# Side-chain swaps in a minibinder against a GrpB family protein

The target was a GrpB family protein from an uncultured Campylobacter species.

Target sequence: MSNKLLSMSLQELWRLFPIRLVPHDPRWGEYFRQEREILRGLLQDHGEIKIHHIGSTAVRGIWAKPIVDILIECSDIAAAKQRLIEAGYLVMSEKGSRCSLNKGYTEAGFAERVFHVHLRNFGDADEIFFRDFLRANADIAERY

Starting binder sequence: RLRGAQLFGFKVKEDPDTGERYIKALFNTEDGLKVYRLDPSGITEDFDEDFAEETLENFDPFNFYF

This is the structural model for those sequences.
């Protein structure tokens, strides 16, 4: 694991990882499914978990940043965090009981497959409702 | 219209009159920061400075997924 990313300023990180919107890419669903299976394997001893594709890449017909957001509902977030760190994920943020990690942030910028994993308590998942709302309300999603 | 506006965050709320769930969201529009209610009937403006302040304080552009 390179320490260069950990030592960078916020401005350096912003230049290396710009936020850009692109048209929907159906391969994002495939990328999610593949990563979901990896995550299930990593957390197989964790007890009950629920893994969801969230964010704009989970909604057809809208422009999205090319980052596949994954929400994991689990009971022991600290244990799950440590298991993902051991598997090469980097902690991106922590607030309260919530933890977000990433994979695909490289010294040369974004990899082809970039993931944000959001570890949440069960029920802490407004993002699922938002995804389902946009999927069911295409005219509103088109406005977005 | 919200076309081109940047979403800063959202929360799922429950309408006290109907019990239906809706989305309260903060966008940066060409007319400035606006709070909106999103439900199946459409998009309506909601004036909620406290929600706007809290949402901005918690905004993380690297953890932005919409």
């Amino acid at each position: 694991m390179s320490n260069k990313l950990l030592s960078m300023s916020l401005q350096e990180l912003w230049r290396l990882f710009p936020i850009r919107l692109v048209p929907h890419d159906p391969r994002w669903g495939e990328y999610f499914r593949q990563e979901r299976e990896i995550l299930r394997g990593l957390l197989q001893d964790h007890g009950e978990i629920k893994i969801h594709h969230i964010g704009s890449t989970a909604v057809r017909g809208i422009w999205a940043k090319p980052i596949v957001d994954i929400l994991i509902e689990c009971s022991d977030i600290a244990a799950a965090k440590q298991r993902l760190i051991e598997a090469g994920y980097l902690v991106m943020s922590e607030k309260g009981s919530r933890c977000s990690l990433n994979k695909g942030y490289t010294e040369a910028g974004f990899a082809e497959r970039v993931f944000h994993v959001h570890l949440r308590n069960f029920g802490d998942a407004d993002e699922i409702f938002f995804r389902d709302f946009l999927r069911a309300n295409a005219d509103i999603a088109e406005r977005y | 219209r919200l076309r081109g506006a940047q979403l800063f965050g959202f929360k799922v709320k429950e309408d006290p009159d109907t019990g239906e769930r809706y989305i309260k969201a903060l966008f940066n529009t060409e007319d400035g920061l606006k709070v909106y209610r999103l439900d199946p009937s459409g998009i309506t403006e909601d004036f909620d400075e406290d929600f706007a302040e809290e949402t901005l304080e918690n905004f993380d552009p690297f953890n932005f997924y919409f």

All structures and binding effects described here were computed, and none was measured.

Trial 1. The p.Gly4Leu + p.Leu7Val + p.Phe64Ser change greatly helped predicted binding and became the parent, the design on which further swaps were made. The starting binder had no reliable placement. Now Leu4 rested against target Ile62 and Leu134, and Ser64 hydrogen-bonded to target Lys65, while Val7 made no lasting contact. A hydrophobic anchor and a polar bond may have settled the binder, but no swap was tested alone.

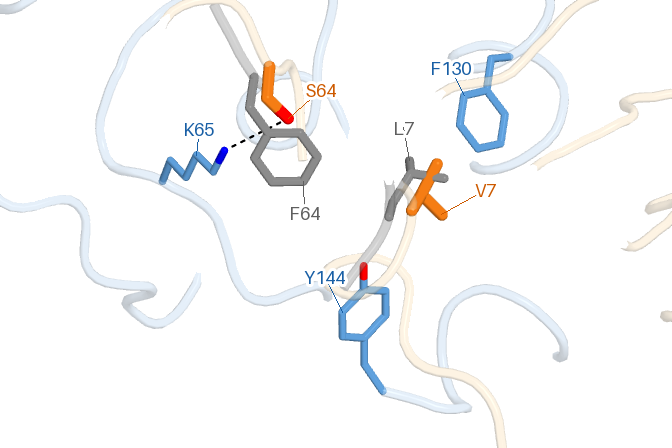
The p.Phe64Ser + p.Leu7Val swaps, with old side chains gray, new ones orange and target Lys65, Phe130 and Tyr144 blue. Throughout, dashed lines are the polar contacts of just the one model drawn; a bond that most other predictions lack is treated as absent in the text.

Trial 2. The p.Phe62Asp swap was evaluated, and the prediction was strongly unfavorable. Binder Phe62 had lain against target Leu10, Leu13 and Trp14, whereas the variant could not be placed reliably. A short, charged carboxylate probably suited this oily patch poorly.

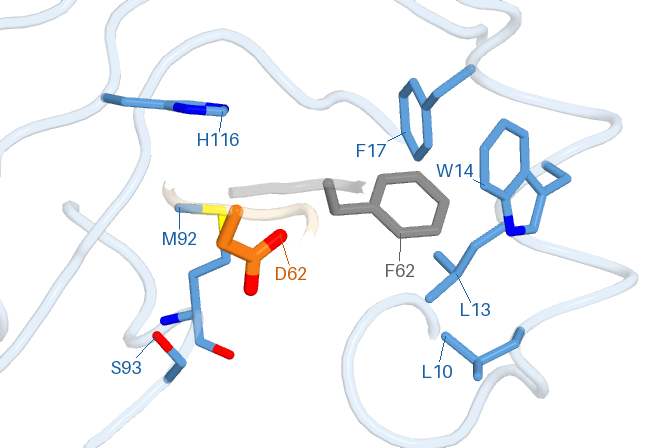
The p.Phe62Asp variant laid onto the parent's pose, near target Leu10, Leu13 and Trp14.

Trial 3. For p.Leu38Phe + p.Pro40Glu, the predicted outcome was a large loss of affinity. Both original residues had touched target Phe133, and no convincing complex remained. Extra bulk, new charge or the loss of proline's rigidity could each have been responsible.

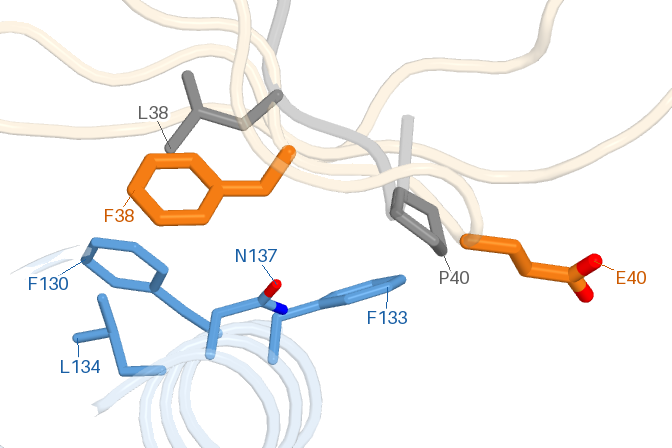
The p.Leu38Phe + p.Pro40Glu swaps near target Phe130, Phe133 and Leu134.

Trial 4. The p.Leu4Tyr + p.Asn63Phe + p.Phe66Tyr swaps made predicted binding much weaker, leaving the binder's position uncertain. Asn63 had hydrogen-bonded to target Ser93, Ser100 and His118, which a phenylalanine side chain cannot do. The tyrosines added hydroxyls where binder Leu4 and Phe66 had met nonpolar groups, including target Leu134. These possible costs could not be separated.

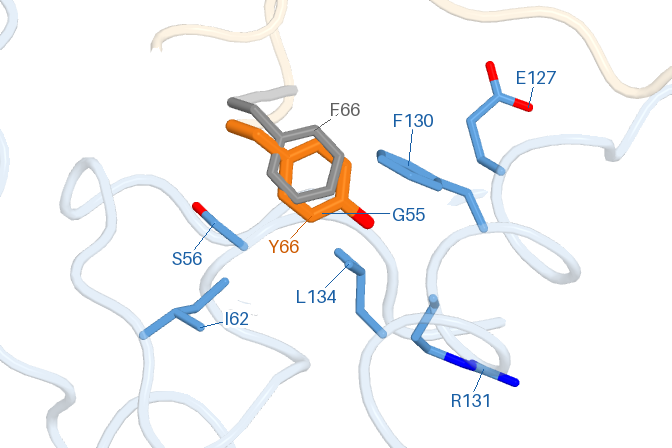
The p.Phe66Tyr swap near target Gly55, Ser56, Phe130 and Leu134.

Trial 5. The p.Asp39Arg + p.Phe62Trp change helped predicted binding and was carried forward. Trp62 kept the contacts with target Leu13 and Trp14 and exchanged Leu10 for Phe17 and Tyr105. Binder residue 39 only grazed target Phe133 and Ile140 in either form. The broader indole ring was thus a plausible contributor, though it was not tested alone.

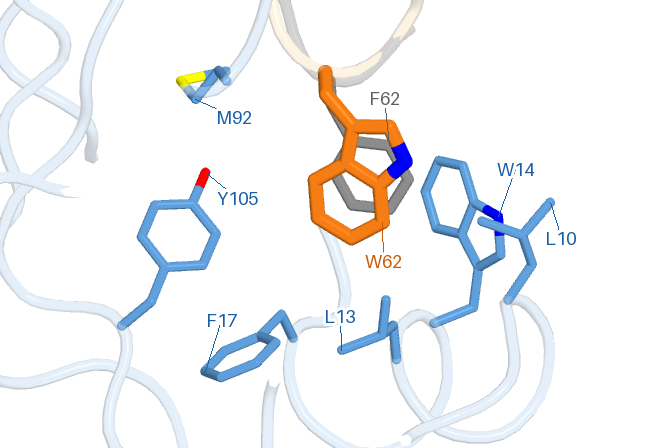
The p.Phe62Trp swap among target Leu13, Trp14, Phe17 and Tyr105.

Trial 6. When p.Val12Ala + p.Arg21Met was evaluated, the prediction was strongly unfavorable. Ala12 still touched target Asp126 and Phe129 but lacked valine's backbone hydrogen bond to Asp126. Met21 lost arginine's contact with target Phe129, and binder Phe10 parted from target Asp126. The binder's sheet appeared to have loosened, despite new bonds at its Tyr65.

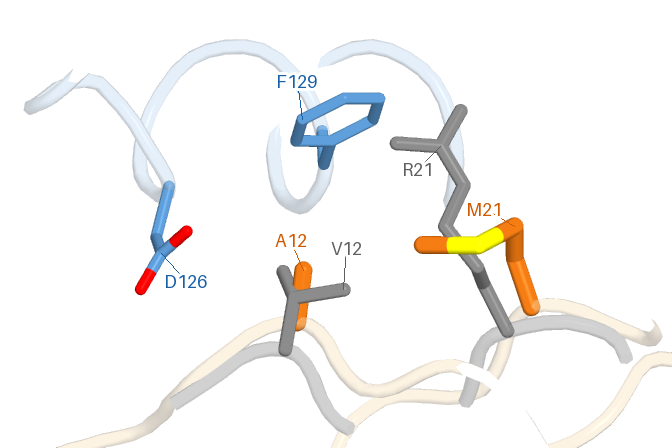
The p.Val12Ala + p.Arg21Met swaps beside target Asp126 and Phe129.

Trial 7. For p.Trp62Ile, the predicted outcome was a loss of affinity. Isoleucine reached only target Met92, giving up Leu13, Trp14, Phe17 and Tyr105. Hydrophobicity alone seemed insufficient where a broad aromatic face had fitted.

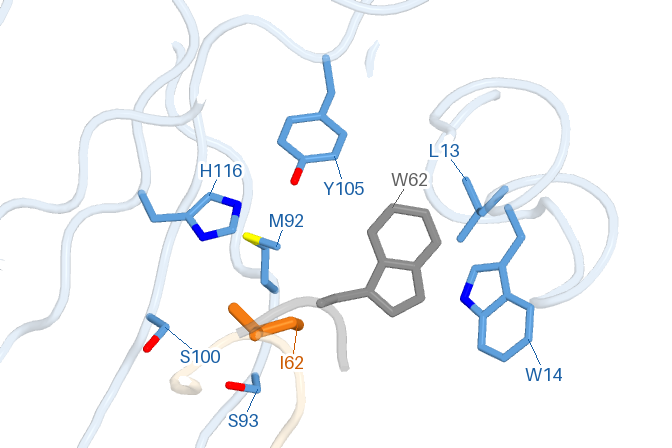
The p.Trp62Ile swap near target Leu13, Trp14, Met92 and Tyr105.

Trial 8. The p.Ile23Asp swap made predicted binding much weaker. From the binder's second strand, Ile23 had nestled against target Phe129, Phe130 and Phe133. Aspartate gave no dependable complex, probably because burying a charge among these rings was costly.

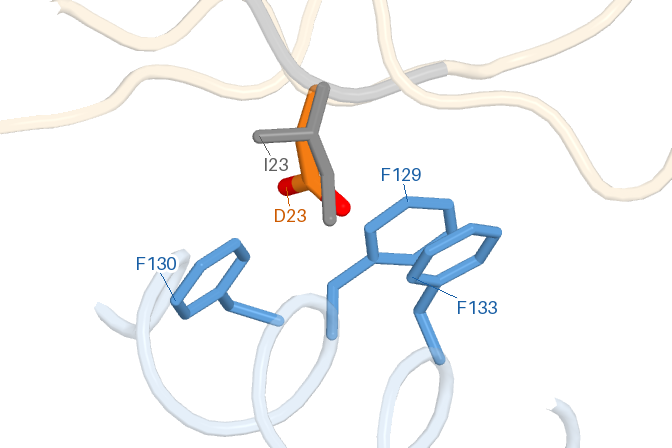
The p.Ile23Asp swap beside target Phe129, Phe130 and Phe133.

Trial 9. The p.Ile23Tyr + p.Ile43Met + p.Tyr65His change badly hurt predicted binding, and the binder had no clear placement. It altered three packing sites at once: Ile23 on the target's phenylalanine cluster, Ile43 on target Ile140 and Tyr144, and Tyr65 on target Ile54, Gly55, Glu127 and Phe130. Crowding, added flexibility or a smaller, more polar ring might have contributed.

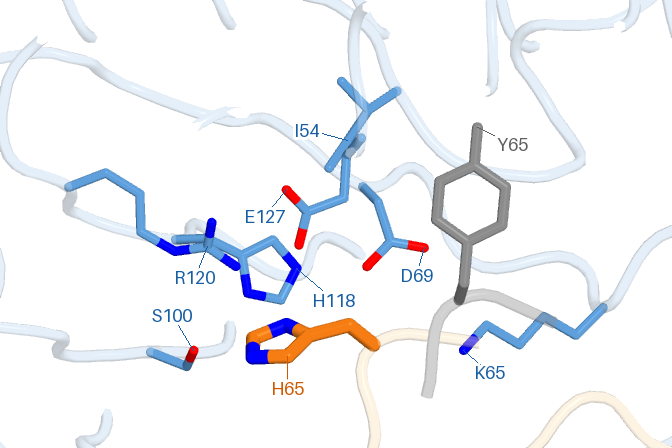
The p.Tyr65His swap laid onto the parent's pose, near target Ile54, Asp69 and Glu127.

Trial 10. The p.Tyr65Phe swap was evaluated, and the prediction was favorable, making this the parent. Removing the hydroxyl cost a hydrogen bond to the backbone of target Gly55. The ring stayed against target Gly55, Glu127 and Phe130 and traded Ile54 for Leu134, suggesting that nonpolar fit outweighed that bond.

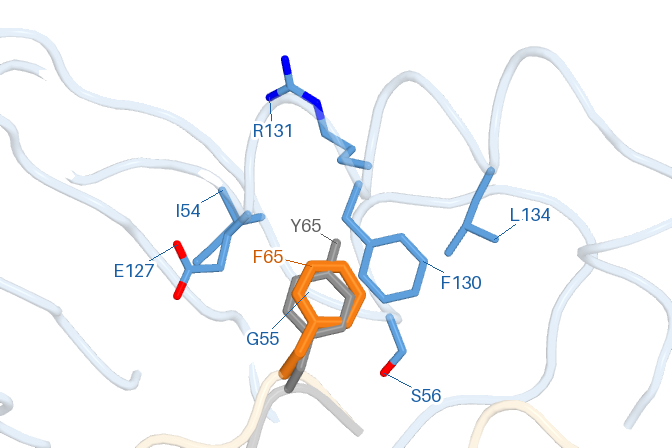
The p.Tyr65Phe swap among target Gly55, Glu127, Phe130 and Leu134.

Trial 11. For p.Asn28Gln, the predicted outcome was a large loss of affinity. Neither amide at this second-strand position held the target. Elsewhere, binder Asn58 and Asp60 lost hydrogen bonds to target Lys95 and Ser93, while some packing was gained. The contacts offered no direct explanation.

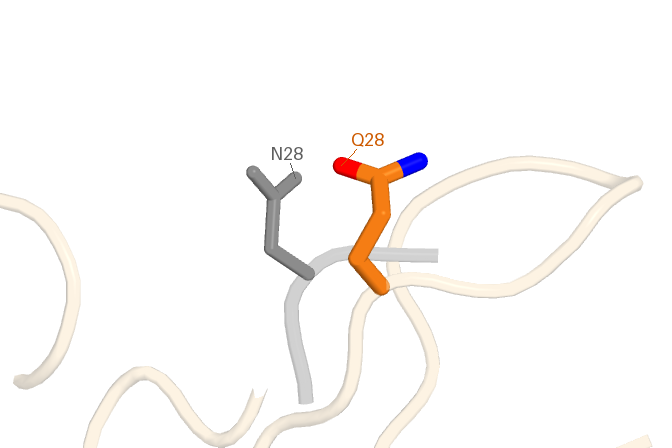
The p.Asn28Gln swap, with no target residue close enough to draw.

Trial 12. The p.Phe8Lys swap made predicted binding stronger and was kept. Neither residue at this first-strand position steadily touched the target, so contacts did not explain the gain. Lysine may simply have suited an exposed site better.

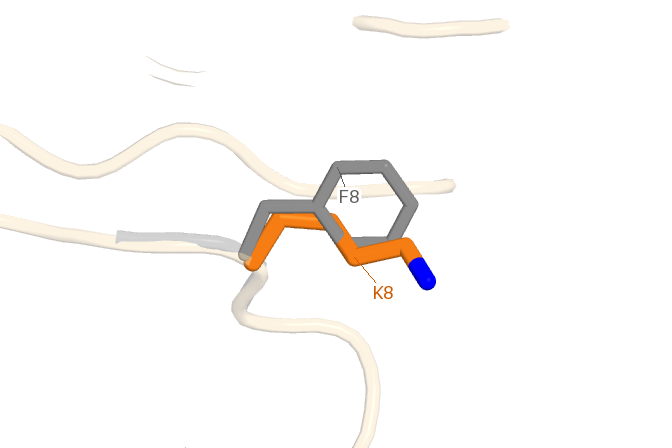
The p.Phe8Lys swap, with no target residue within drawing range.

Trial 13. The p.Leu2Phe + p.Leu4Phe + p.Asp60Ser change hurt predicted binding. Phe2 reached target Tyr144, and Phe4 exchanged target Ile62 for Phe130. However, Ser60 lacked aspartate's hydrogen bond to target Ser93, and binder Asn63 lost its bonds to target Ser100 and His118. The new packing may not have repaid these polar losses.

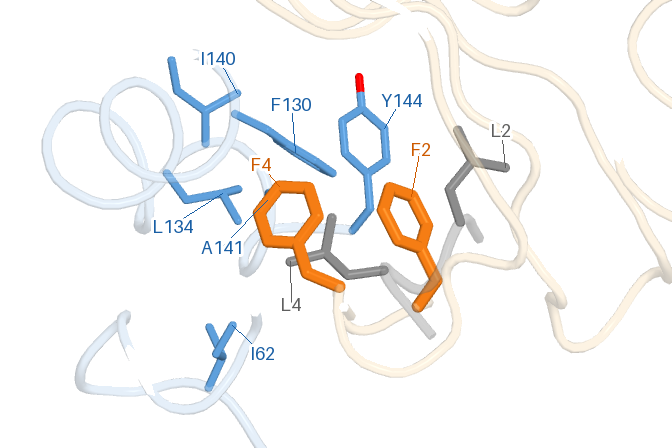
The p.Leu4Phe + p.Leu2Phe swaps near target Phe130, Leu134 and Tyr144.

Trial 14. When p.Val7Leu + p.Phe27Leu was evaluated, the prediction was favorable, and both swaps entered the parent. The restored Leu7 reached target Phe130, which the shorter valine had not, while binder residue 27 still made no lasting contact. Binder Leu2 also gained backbone hydrogen bonds to target Ile140 and Glu142, although binder Asn63 lost those to target Ser100 and His118. A better-seated N-terminal loop may explain the gain, but neither swap was isolated.

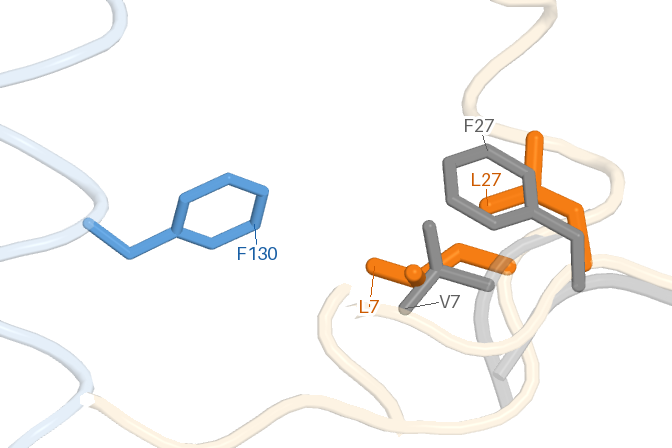
The p.Val7Leu + p.Phe27Leu swaps with target Phe130.

Trial 15. For p.Leu2His + p.Phe66Ala, the predicted outcome was a large loss of affinity, with no trustworthy binding arrangement. Leu2 had bonded through its backbone, as histidine could in principle, whereas Phe66 had pressed against target Leu21 and Ser56. Losing the terminal ring was the likelier cause, though an unproven one.

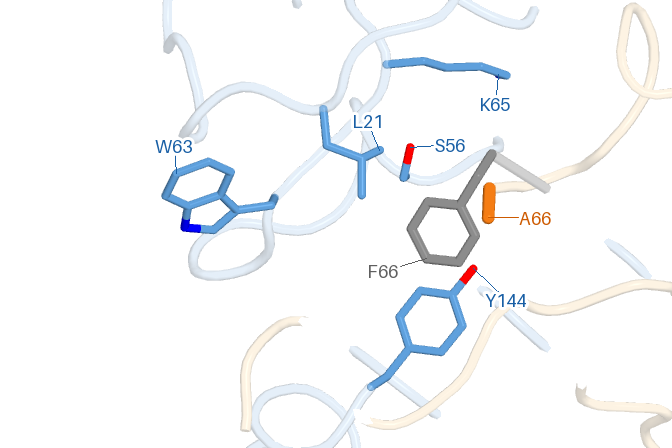
The p.Phe66Ala swap near target Leu21, Ser56 and Lys65.

Trial 16. The p.Leu4Glu + p.Phe10Arg swaps made predicted binding much weaker and left the complex ill-defined. Leu4 had covered target Leu134 and Ala141, and Phe10 had lain across target Asp126, Glu127 and Phe130. Charges probably replaced this packing poorly, even with acidic partners available to arginine.

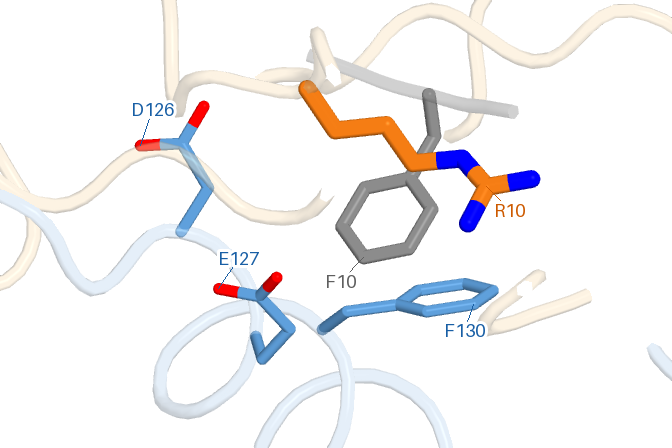
The p.Phe10Arg swap laid onto the parent's pose, beside target Asp126, Glu127 and Phe130.

Trial 17. The p.Leu2Ile change was roughly neutral for predicted binding and was not kept. Ile2 preserved the backbone bonds to target Ile140 and Glu142 and added packing against Ile140 and Ala141. The main chain seemed to matter more than side-chain branching.

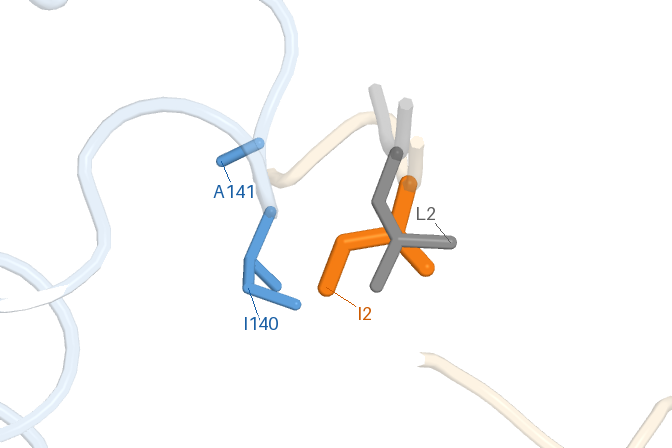
The p.Leu2Ile swap beside target Ile140 and Ala141.

Trial 18. The p.Arg21Gln + p.Arg39Leu pair was evaluated, and the prediction was about neutral, so the parent stood. Gln21 retained the contact with target Phe129, and Leu39, like arginine, only brushed target Phe133 and Ile140. Neither positive charge appeared essential.

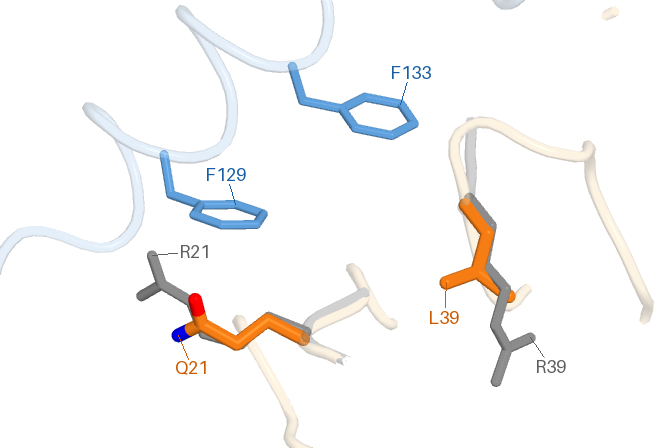
The p.Arg21Gln + p.Arg39Leu swaps near target Phe129 and Phe133.

The best design came from trial 14 and accumulated the swaps of trials 1, 5, 10, 12 and 14, with position 7 returned to leucine. It had a confidently modelled interface and was predicted to bind far better than the starting binder.

Final binder sequence: RLRLAQLKGFKVKEDPDTGERYIKALLNTEDGLKVYRLRPSGITEDFDEDFAEETLENFDPWNSFF

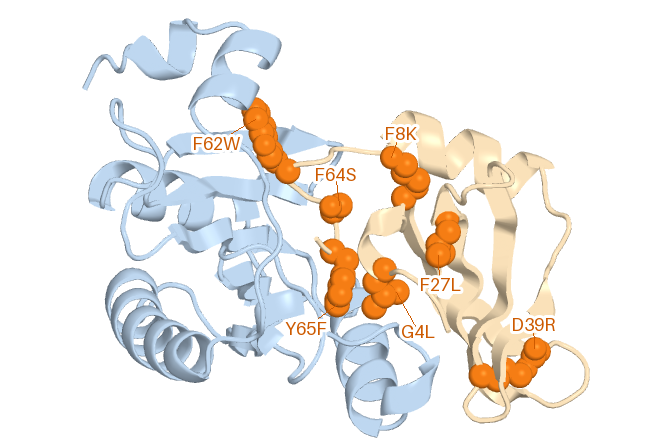
The final complex, with the target pale blue, the binder pale orange and side chains that differ from the start as orange spheres.

Overall, the predictions favored nonpolar cover for the target helix bearing Phe129, Phe130, Phe133 and Leu134, supplied by binder Leu4, Leu7, Phe10, Val12, Ile23, Leu38 and Pro40. In the binder's C-terminal loop they favored a large aromatic at 62 against target Leu13 and Trp14, phenylalanines at 65 and 66, and small hydrogen-bonding residues at 63 and 64 facing target Ser93 and Lys65. Backbone bonds from binder residue 2, either leucine or isoleucine, held the other end. The predictions disfavored aspartate at binder positions 23 and 62, isoleucine at 62 and, for unclear reasons, glutamine at 28. Combined swaps also cautioned, less specifically, against charges at 4, 10 and 40, a ring at 63, and trimming 12 or 66 to alanine.